Interviewer: The site on this acyl carrier protein from Sporichthya mixes greasy side chains with acidic ones. How does a nanobody cover the first while living beside the second?

The target is: MTTDARISADAEVLDVVRRLITEVVGEEYLLDLEIGRETSFEDDLEMESIEFVKFGSRLTAHYGGGVDFAAFLADKDLDEIIEMRVGTVVDYVIAATS

The starting nanobody, numbered sequentially along its chain, is: QVQLVESGGGSVQAGGSLRLSCAASGNTGSIDTMGWFRQAPGKEREGVAALIVIDGGGYYADSVKGRFTVSLDNAKNTVYLQMNSLKPEDTALYYCAADEGGPLLSPFRNGEPDYWGQGTQVTVSA

A model of the two together, with the target as the first chain:
């Protein structure tokens, strides 16, 4: 993957992740929040456990084949999941789809 | 109100296995996570494993990952903890816990789930 293709993929994946988060938590909860790579699912988004699972399911459905969010999480311990940032998910999707 | 009742504790030699059960009753429809804590003598209570009900998959503290498995029987509202390759340091009072929608899995790190069982003792001898 070239550097320009990586920059484009990063922006595209972040945009998809942003939309899927919005669909799950609702637009009204995000009015004053700019979602970026550094955004924390717990601390910034205050995402509930059920919402996080729904987000993962939608992410897997959107990208298909190479993306299995449940399998990705199976490698993580409790602390890694609780502390997870949006950028970690973006990086996973890029790796899984390249 | 939700009641949690643990069972399955006991004594076992190192390397052995035990299976804990936790039956939930009452108004269980709003529970979104269930899991297990443990407290050894002289130590703080620590989260061991948690399960998000709609996912069915388990999430674990680093110290038990690969040895313990949490699972759910939705029909019985019962969560299980299968403990394999037990070590003396796993000796503790084990508590079932349930939460009604806290953020992510942090109730199972911070010790603040909504409901607690009374605990079941697990003793692992060298």
């Amino acid at each position: 993957m070239t550097t320009d293709a990586r920059i484009s993929a990063d922006a595209e994946v972040l945009d998809v992740v942003r939309r899927l988060i919005t669909e799950v938590v609702g637009e009204e909860y995000l009015l004053d929040l700019e979602i970026g790579r550094e955004t924390s699912f717990e601390d910034d988004l205050e995402m509930e456990s059920i919402e996080f699972v729904k987000f993962g399911s939608r992410l897997t459905a959107h990208y298909g084949g190479g993306v299995d969010f449940a399998a990705f999480l199976a490698d993580k311990d409790l602390d890694e999941i609780i502390e997870m940032r949006v950028g970690t998910v973006v990086d996973y999707v890029i790796a899984a789809t390249s | 109100q939700v009641q949690l009742v643990e069972s399955g504790g006991g004594s076992v030699q190192a390397g052995g296995s035990l299976r804990l059960s936790c039956a939930a009753s009452g108004n269980t429809g709003s529970i979104d996570t269930m899991g297990w804590f443990r407290q050894a003598p002289g130590k703080e209570r620590e989260g061991v494993a948690a399960l998000i009900v709609i996912d069915g998959g388990g999430y674990y503290a680093d110290s038990v990952k690969g040895r313990f498995t949490v699972s759910l029987d939705n029909a019985k509202n019962t969560v299980y903890l299968q403990m394999n390759s037990l070590k003396p340091e796993d000796t503790a009072l084990y508590y079932c816990a349930a939460d009604e929608g806290g953020p992510l899995l942090s109730p199972f790190r911070n010790g603040e789930p909504d409901y607690w069982g009374q605990g079941t003792q697990v003793t692992v001898s060298a």

Designer: It rests CDR2 and CDR3 on the target's hydrophobic residues, including Ile50, Phe52, Ile81 and Ile82, while the binder's Arg109 pairs with acids. Every structure and binding outcome here is a model's prediction, with no assay behind it. Each design is compared with the template, the best so far.

Interviewer: What about asparagine in place of Asp99, methionine in place of Leu104 and methionine in place of Pro107, all in CDR3?

Designer: Binding is predicted to strengthen, so this becomes the template. Met104 keeps leucine's backbone hydrogen bond to target Met47 and its contact with Phe52, but leaves Glu42, Ile81 and Ile82. The other two positions make no lasting contact. No single mutation can take the credit.

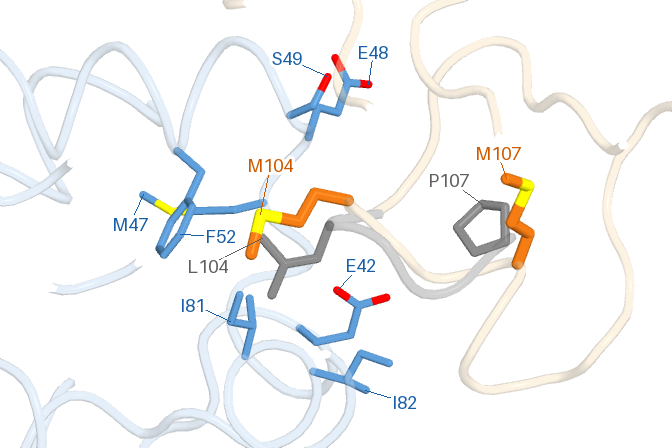
Methionine at 104 and 107, with old side chains gray, new ones orange and target residues, including Met47 and Phe52, blue. Each close-up shows one of several predicted models, with close polar atoms joined by dashes; the text goes by what most predictions agree on, which may be fewer bonds.

Interviewer: Asparagine in place of Gly102, arginine in place of Ser106 and valine in place of Arg109?

Designer: These are predicted to weaken binding greatly, leaving no reliable pose. Valine cannot form the salt bridge Arg109 now makes with target Asp43, and the two larger residues may crowd the loop.

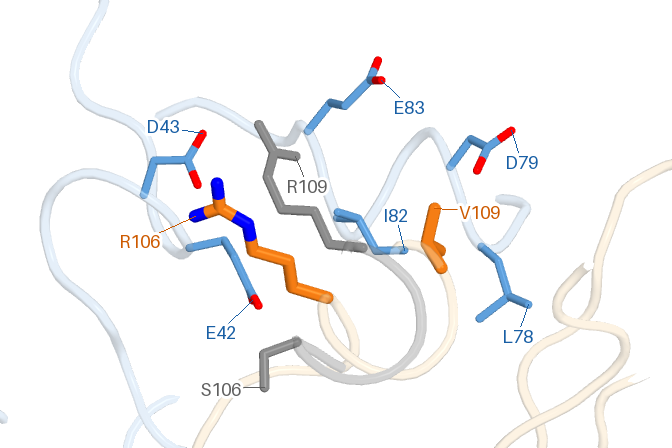
Val109 and Arg106 overlaid on the template's pose, near target Glu42 and Asp43.

Interviewer: Proline in place of Met104?

Designer: Predicted binding weakens. Proline still touches target Ser49 and Phe52, but the backbone bond to Met47 disappears, probably because proline has no amide hydrogen to donate.

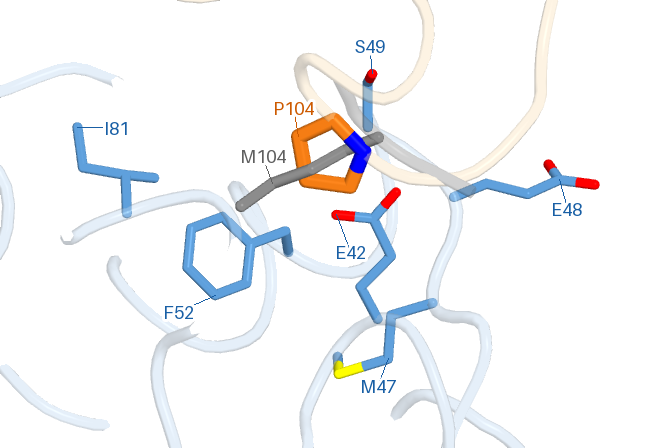
Pro104 with target Met47, Ser49 and Phe52.

Interviewer: In CDR2, asparagine in place of Tyr59?

Designer: That alone is predicted to weaken binding sharply. The ring lay against target Leu73 and Ile81, and without it the nanobody finds no dependable position. A small polar amide presumably cannot cover that greasy patch.

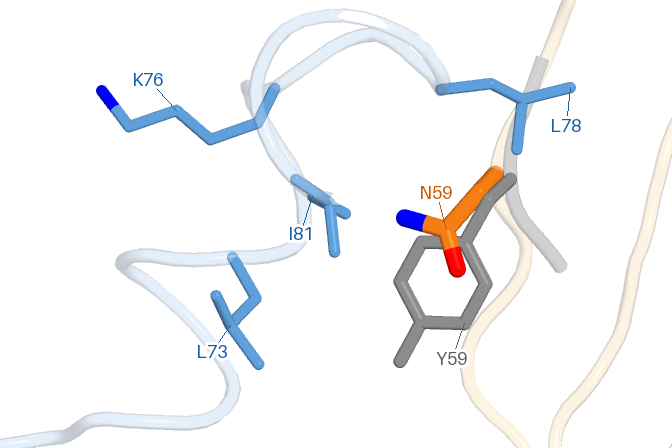
Asn59 with target Leu73 and Ile81.

Interviewer: Valine in place of Ile54, threonine in place of Pro103 and proline in place of Leu105?

Designer: Expected binding weakens greatly, and the pose becomes uncertain. The original residues met target Ile50 and Val53, Glu42 and Glu46, and Ile81 and Ile82, respectively. Three contact points change at once, so blame cannot be divided.

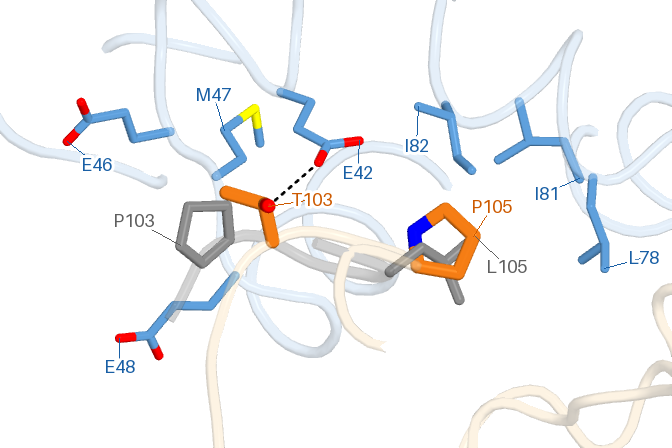
Thr103 and Pro105 with target Glu42, Glu46, Ile81 and Ile82.

Interviewer: Asparagine in place of Asp32 in CDR1, asparagine in place of Leu105 and phenylalanine in place of Arg109?

Designer: The set is predicted to weaken binding severely, with no trustworthy pose. Asp32 had hydrogen-bonded to target Ser49. The other mutations put a polar group where leucine met isoleucines and an uncharged ring where arginine met an acid, both plausible mismatches.

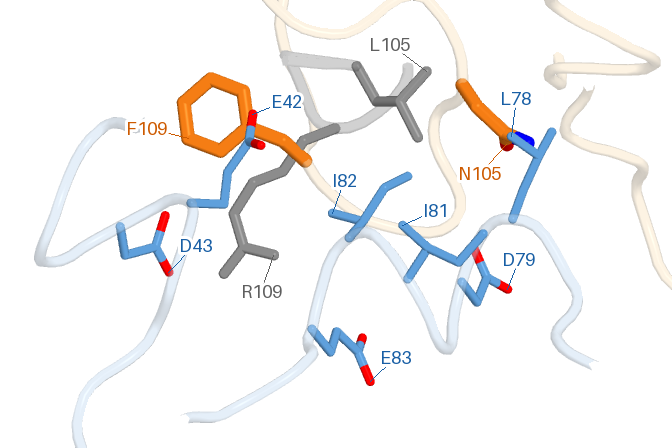
Phe109 and Asn105 overlaid on the template's pose, near target Asp43, Ile81 and Ile82.

Interviewer: Asparagine in place of Pro103, by itself?

Designer: It is predicted to weaken binding. Proline rested against target Glu42 and Glu46, whereas asparagine only grazes that region, and the binder's Met104 loses target Ser49. The rigid ring may help position its neighbor.

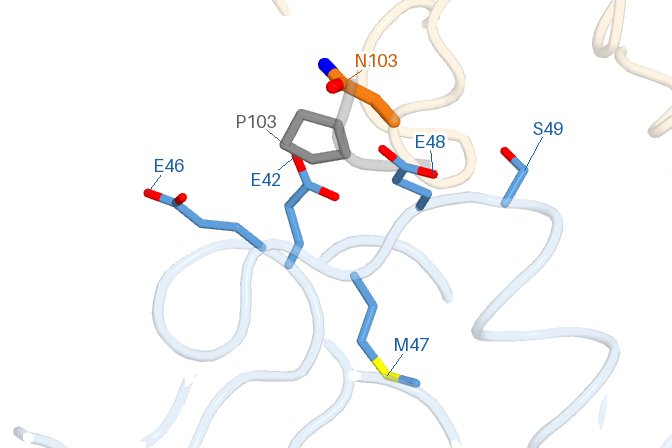
Asn103 with target Glu42, Glu46 and Ser49.

Interviewer: Threonine in place of Met104, with tyrosine in place of Arg109?

Designer: Modelled binding weakens greatly, and no convincing pose emerges. Threonine has less reach toward target Phe52, and tyrosine has no charge for Asp43. Either could matter.

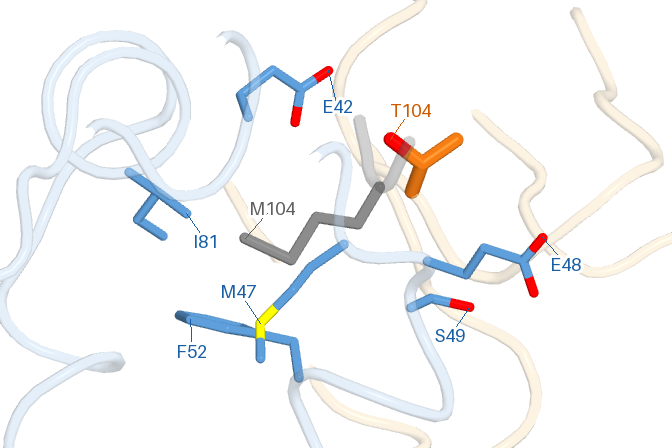
Thr104 overlaid on the template's pose, near target Met47 and Phe52.

Interviewer: Leucine in place of Asp55, asparagine in place of Pro103 and isoleucine in place of Ser106?

Designer: Binding is predicted to weaken heavily, with placement unresolved. Asp55 had touched target Val53, and Ser106's backbone had bonded to Glu42. Asn103 costs less alone, so the other mutations probably add to the damage.

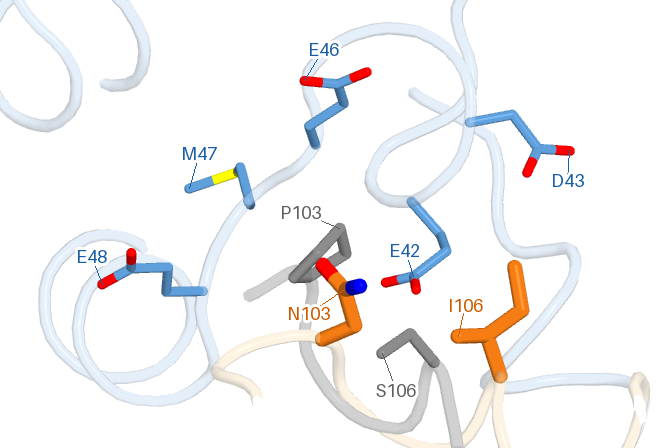
Asn103 and Ile106 with target Glu42, Asp43 and Glu46.

Interviewer: Valine in place of Glu100 and glycine in place of Ser106?

Designer: Together they are predicted to strengthen binding, and both enter the template. Position 100 has no stable contact either way, and glycine loses the backbone bond to target Glu42, so contacts don't explain it. Shedding an acid or freeing the loop might.

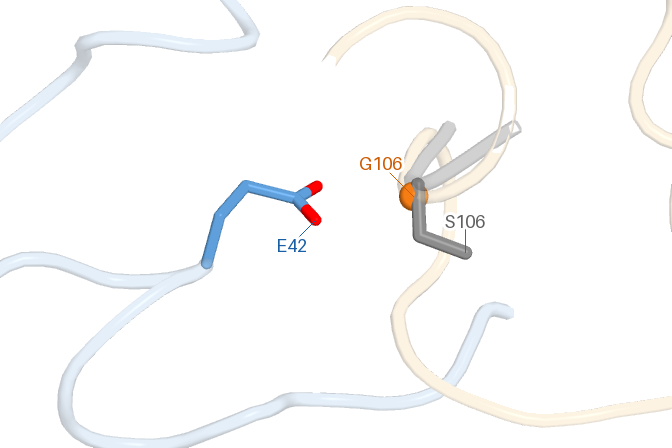
Gly106 with target Glu42.

Interviewer: Tyrosine in place of Phe108, in CDR3?

Designer: Here predicted binding weakens. Both rings lie against target Leu78, so the contacts offer no reason. The added hydroxyl may be poorly suited to a hydrophobic neighbor.

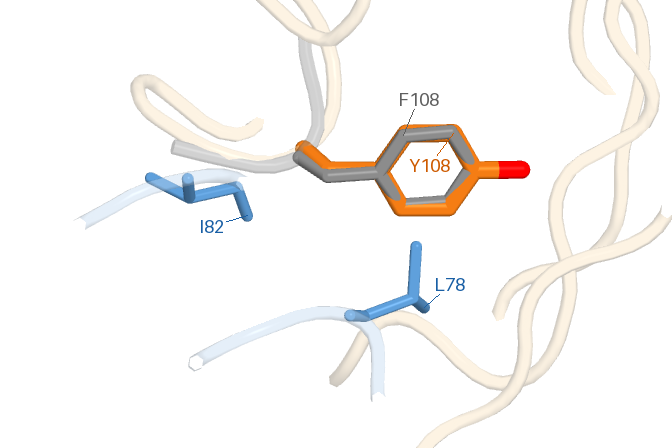
Tyr108 with target Leu78 and Ile82.

Interviewer: Phenylalanine in place of Met104?

Designer: Predicted binding is about unchanged, so methionine stays. Phenylalanine keeps the existing contacts and reaches target Ile81, but the binder's Pro103 loses Glu46 and its Leu105 loses Ile82. The gain and losses may cancel.

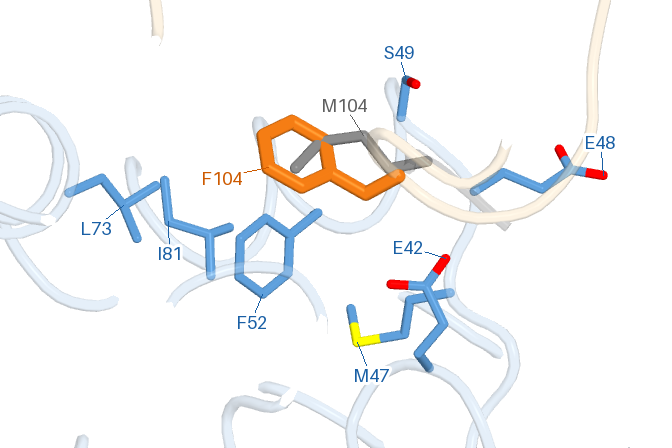
Phe104 with target Met47, Phe52 and Ile81.

Interviewer: Valine in place of Pro103?

Designer: This is predicted to weaken binding greatly, although valine touches the same target Glu42 and Glu46. That suggests proline contributes backbone restraint as well as surface.

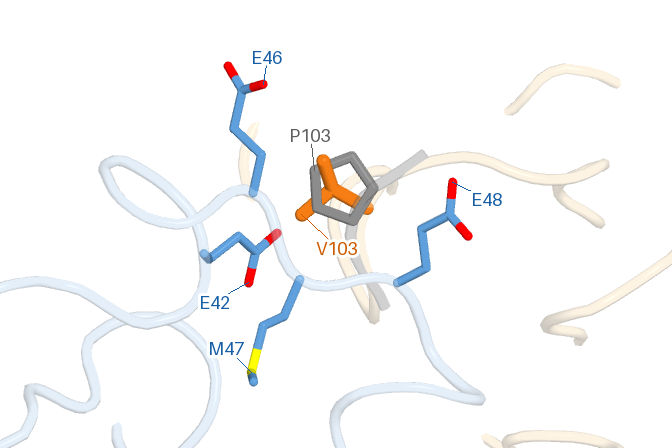
Val103 with target Glu42 and Glu46.

Interviewer: Leucine in place of Ile54, glycine in place of Pro103 and isoleucine in place of Met104?

Designer: Expected binding weakens markedly. Leu54 adds target Val53, Gly103 trades the glutamates for a backbone bond to Ser49, and Ile104 reaches Phe41, while the binder's Leu105 loses Ile82. New contacts don't rescue it. Losing proline is a likely contributor, though not isolated here.

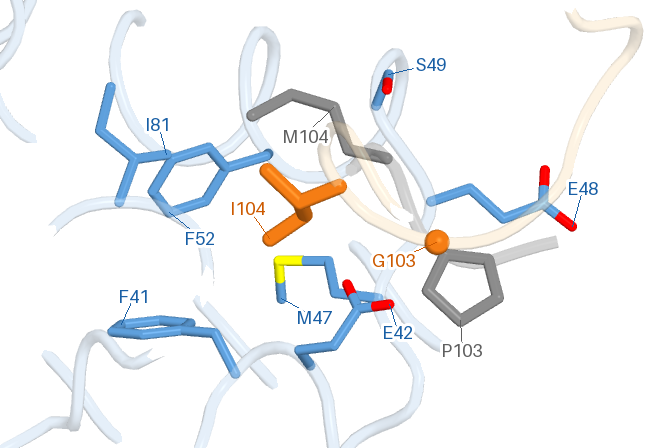
Ile104 and Gly103 with target Phe41, Ser49 and Phe52.

Interviewer: Serine in place of Pro103?

Designer: Binding is predicted to weaken substantially. Serine hydrogen-bonds to target Glu42, and the binder's Thr33 gains a bond to Ser49, but apparently neither makes up for the ring.

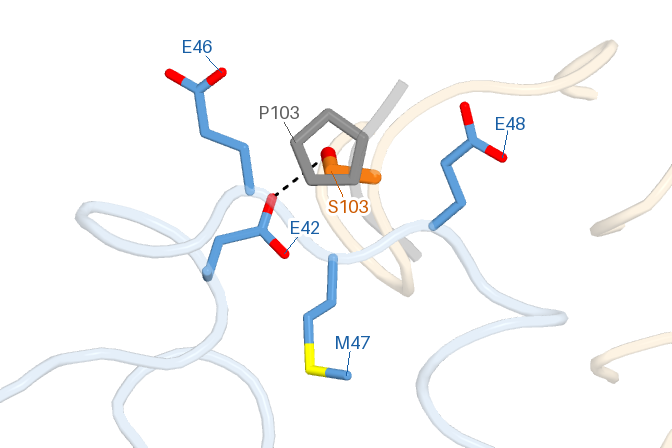
Ser103 with target Glu42 and Glu46.

Interviewer: Lysine in place of Asp32?

Designer: The mutation is predicted to strengthen binding and joins the template. In this background both residues merely brush target Ser49, and no salt bridge appears. Reversing the charge plausibly improves longer-range attraction to the acidic target.

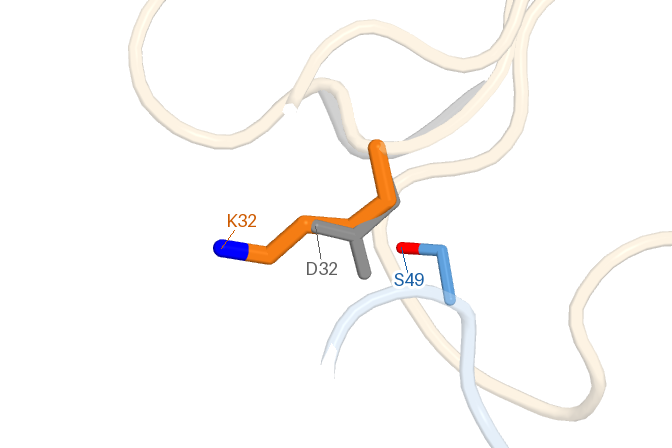
Lys32 with target Ser49.

Interviewer: Valine in place of Ile54, on its own?

Designer: Computed binding stays roughly level, so isoleucine remains. The contact shifts from target Ile50 to Ser49, suggesting this position tolerates a slightly smaller side chain.

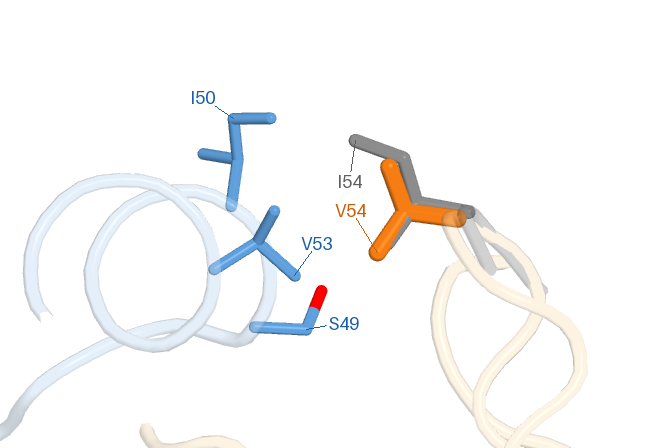
Val54 with target Ser49, Ile50 and Val53.

Interviewer: Glutamine in place of Gly102 and asparagine in place of Leu105?

Designer: The pair is predicted to weaken binding drastically, without a settled pose. Gly102 only skimmed target Glu48, while Leu105 covered Leu78, Ile81 and Ile82. Lost hydrophobic cover is a reasonable suspect, but glutamine could also distort the loop.

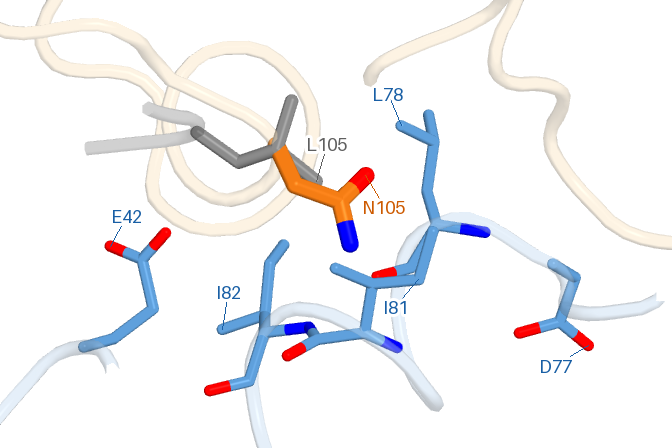
Asn105 overlaid on the template's pose, near target Leu78, Ile81 and Ile82.

Interviewer: Which design comes out best?

Designer: The template carrying Lys32, Asn99, Val100, Met104, Gly106 and Met107. It is predicted to bind far more strongly than the start, with a confidently modelled interface.

Its sequence is: QVQLVESGGGSVQAGGSLRLSCAASGNTGSIKTMGWFRQAPGKEREGVAALIVIDGGGYYADSVKGRFTVSLDNAKNTVYLQMNSLKPEDTALYYCAANVGGPMLGMFRNGEPDYWGQGTQVTVSA

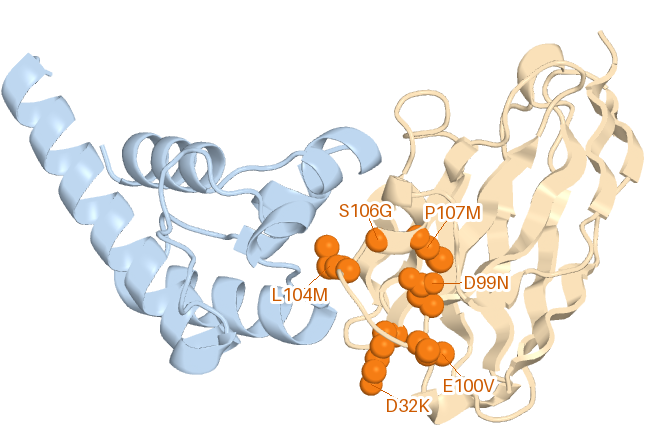
The whole final complex, with the target pale blue, the binder pale orange and side chains that differ from the start as orange spheres.

Interviewer: What does this target want from a binder?

Designer: The predictions favor hydrophobic cover from Tyr59 over target Leu73 and Ile81, and from Leu105 and Phe108 around Leu78. They favor proline at 103, and methionine or phenylalanine at 104 against target Phe52, with a backbone able to bond to Met47. Arg109 supplies a salt bridge to target Asp43, though it and Leu105 change only alongside other positions. In the framework, Tyr60 and Lys65 hydrogen-bond to the target's backbone.

The predictions also lean toward fewer acids, since every improvement removes one, although only Lys32 isolates such a change. They argue against replacing Pro103, putting proline at 104, or bringing polar groups onto the greasy patches.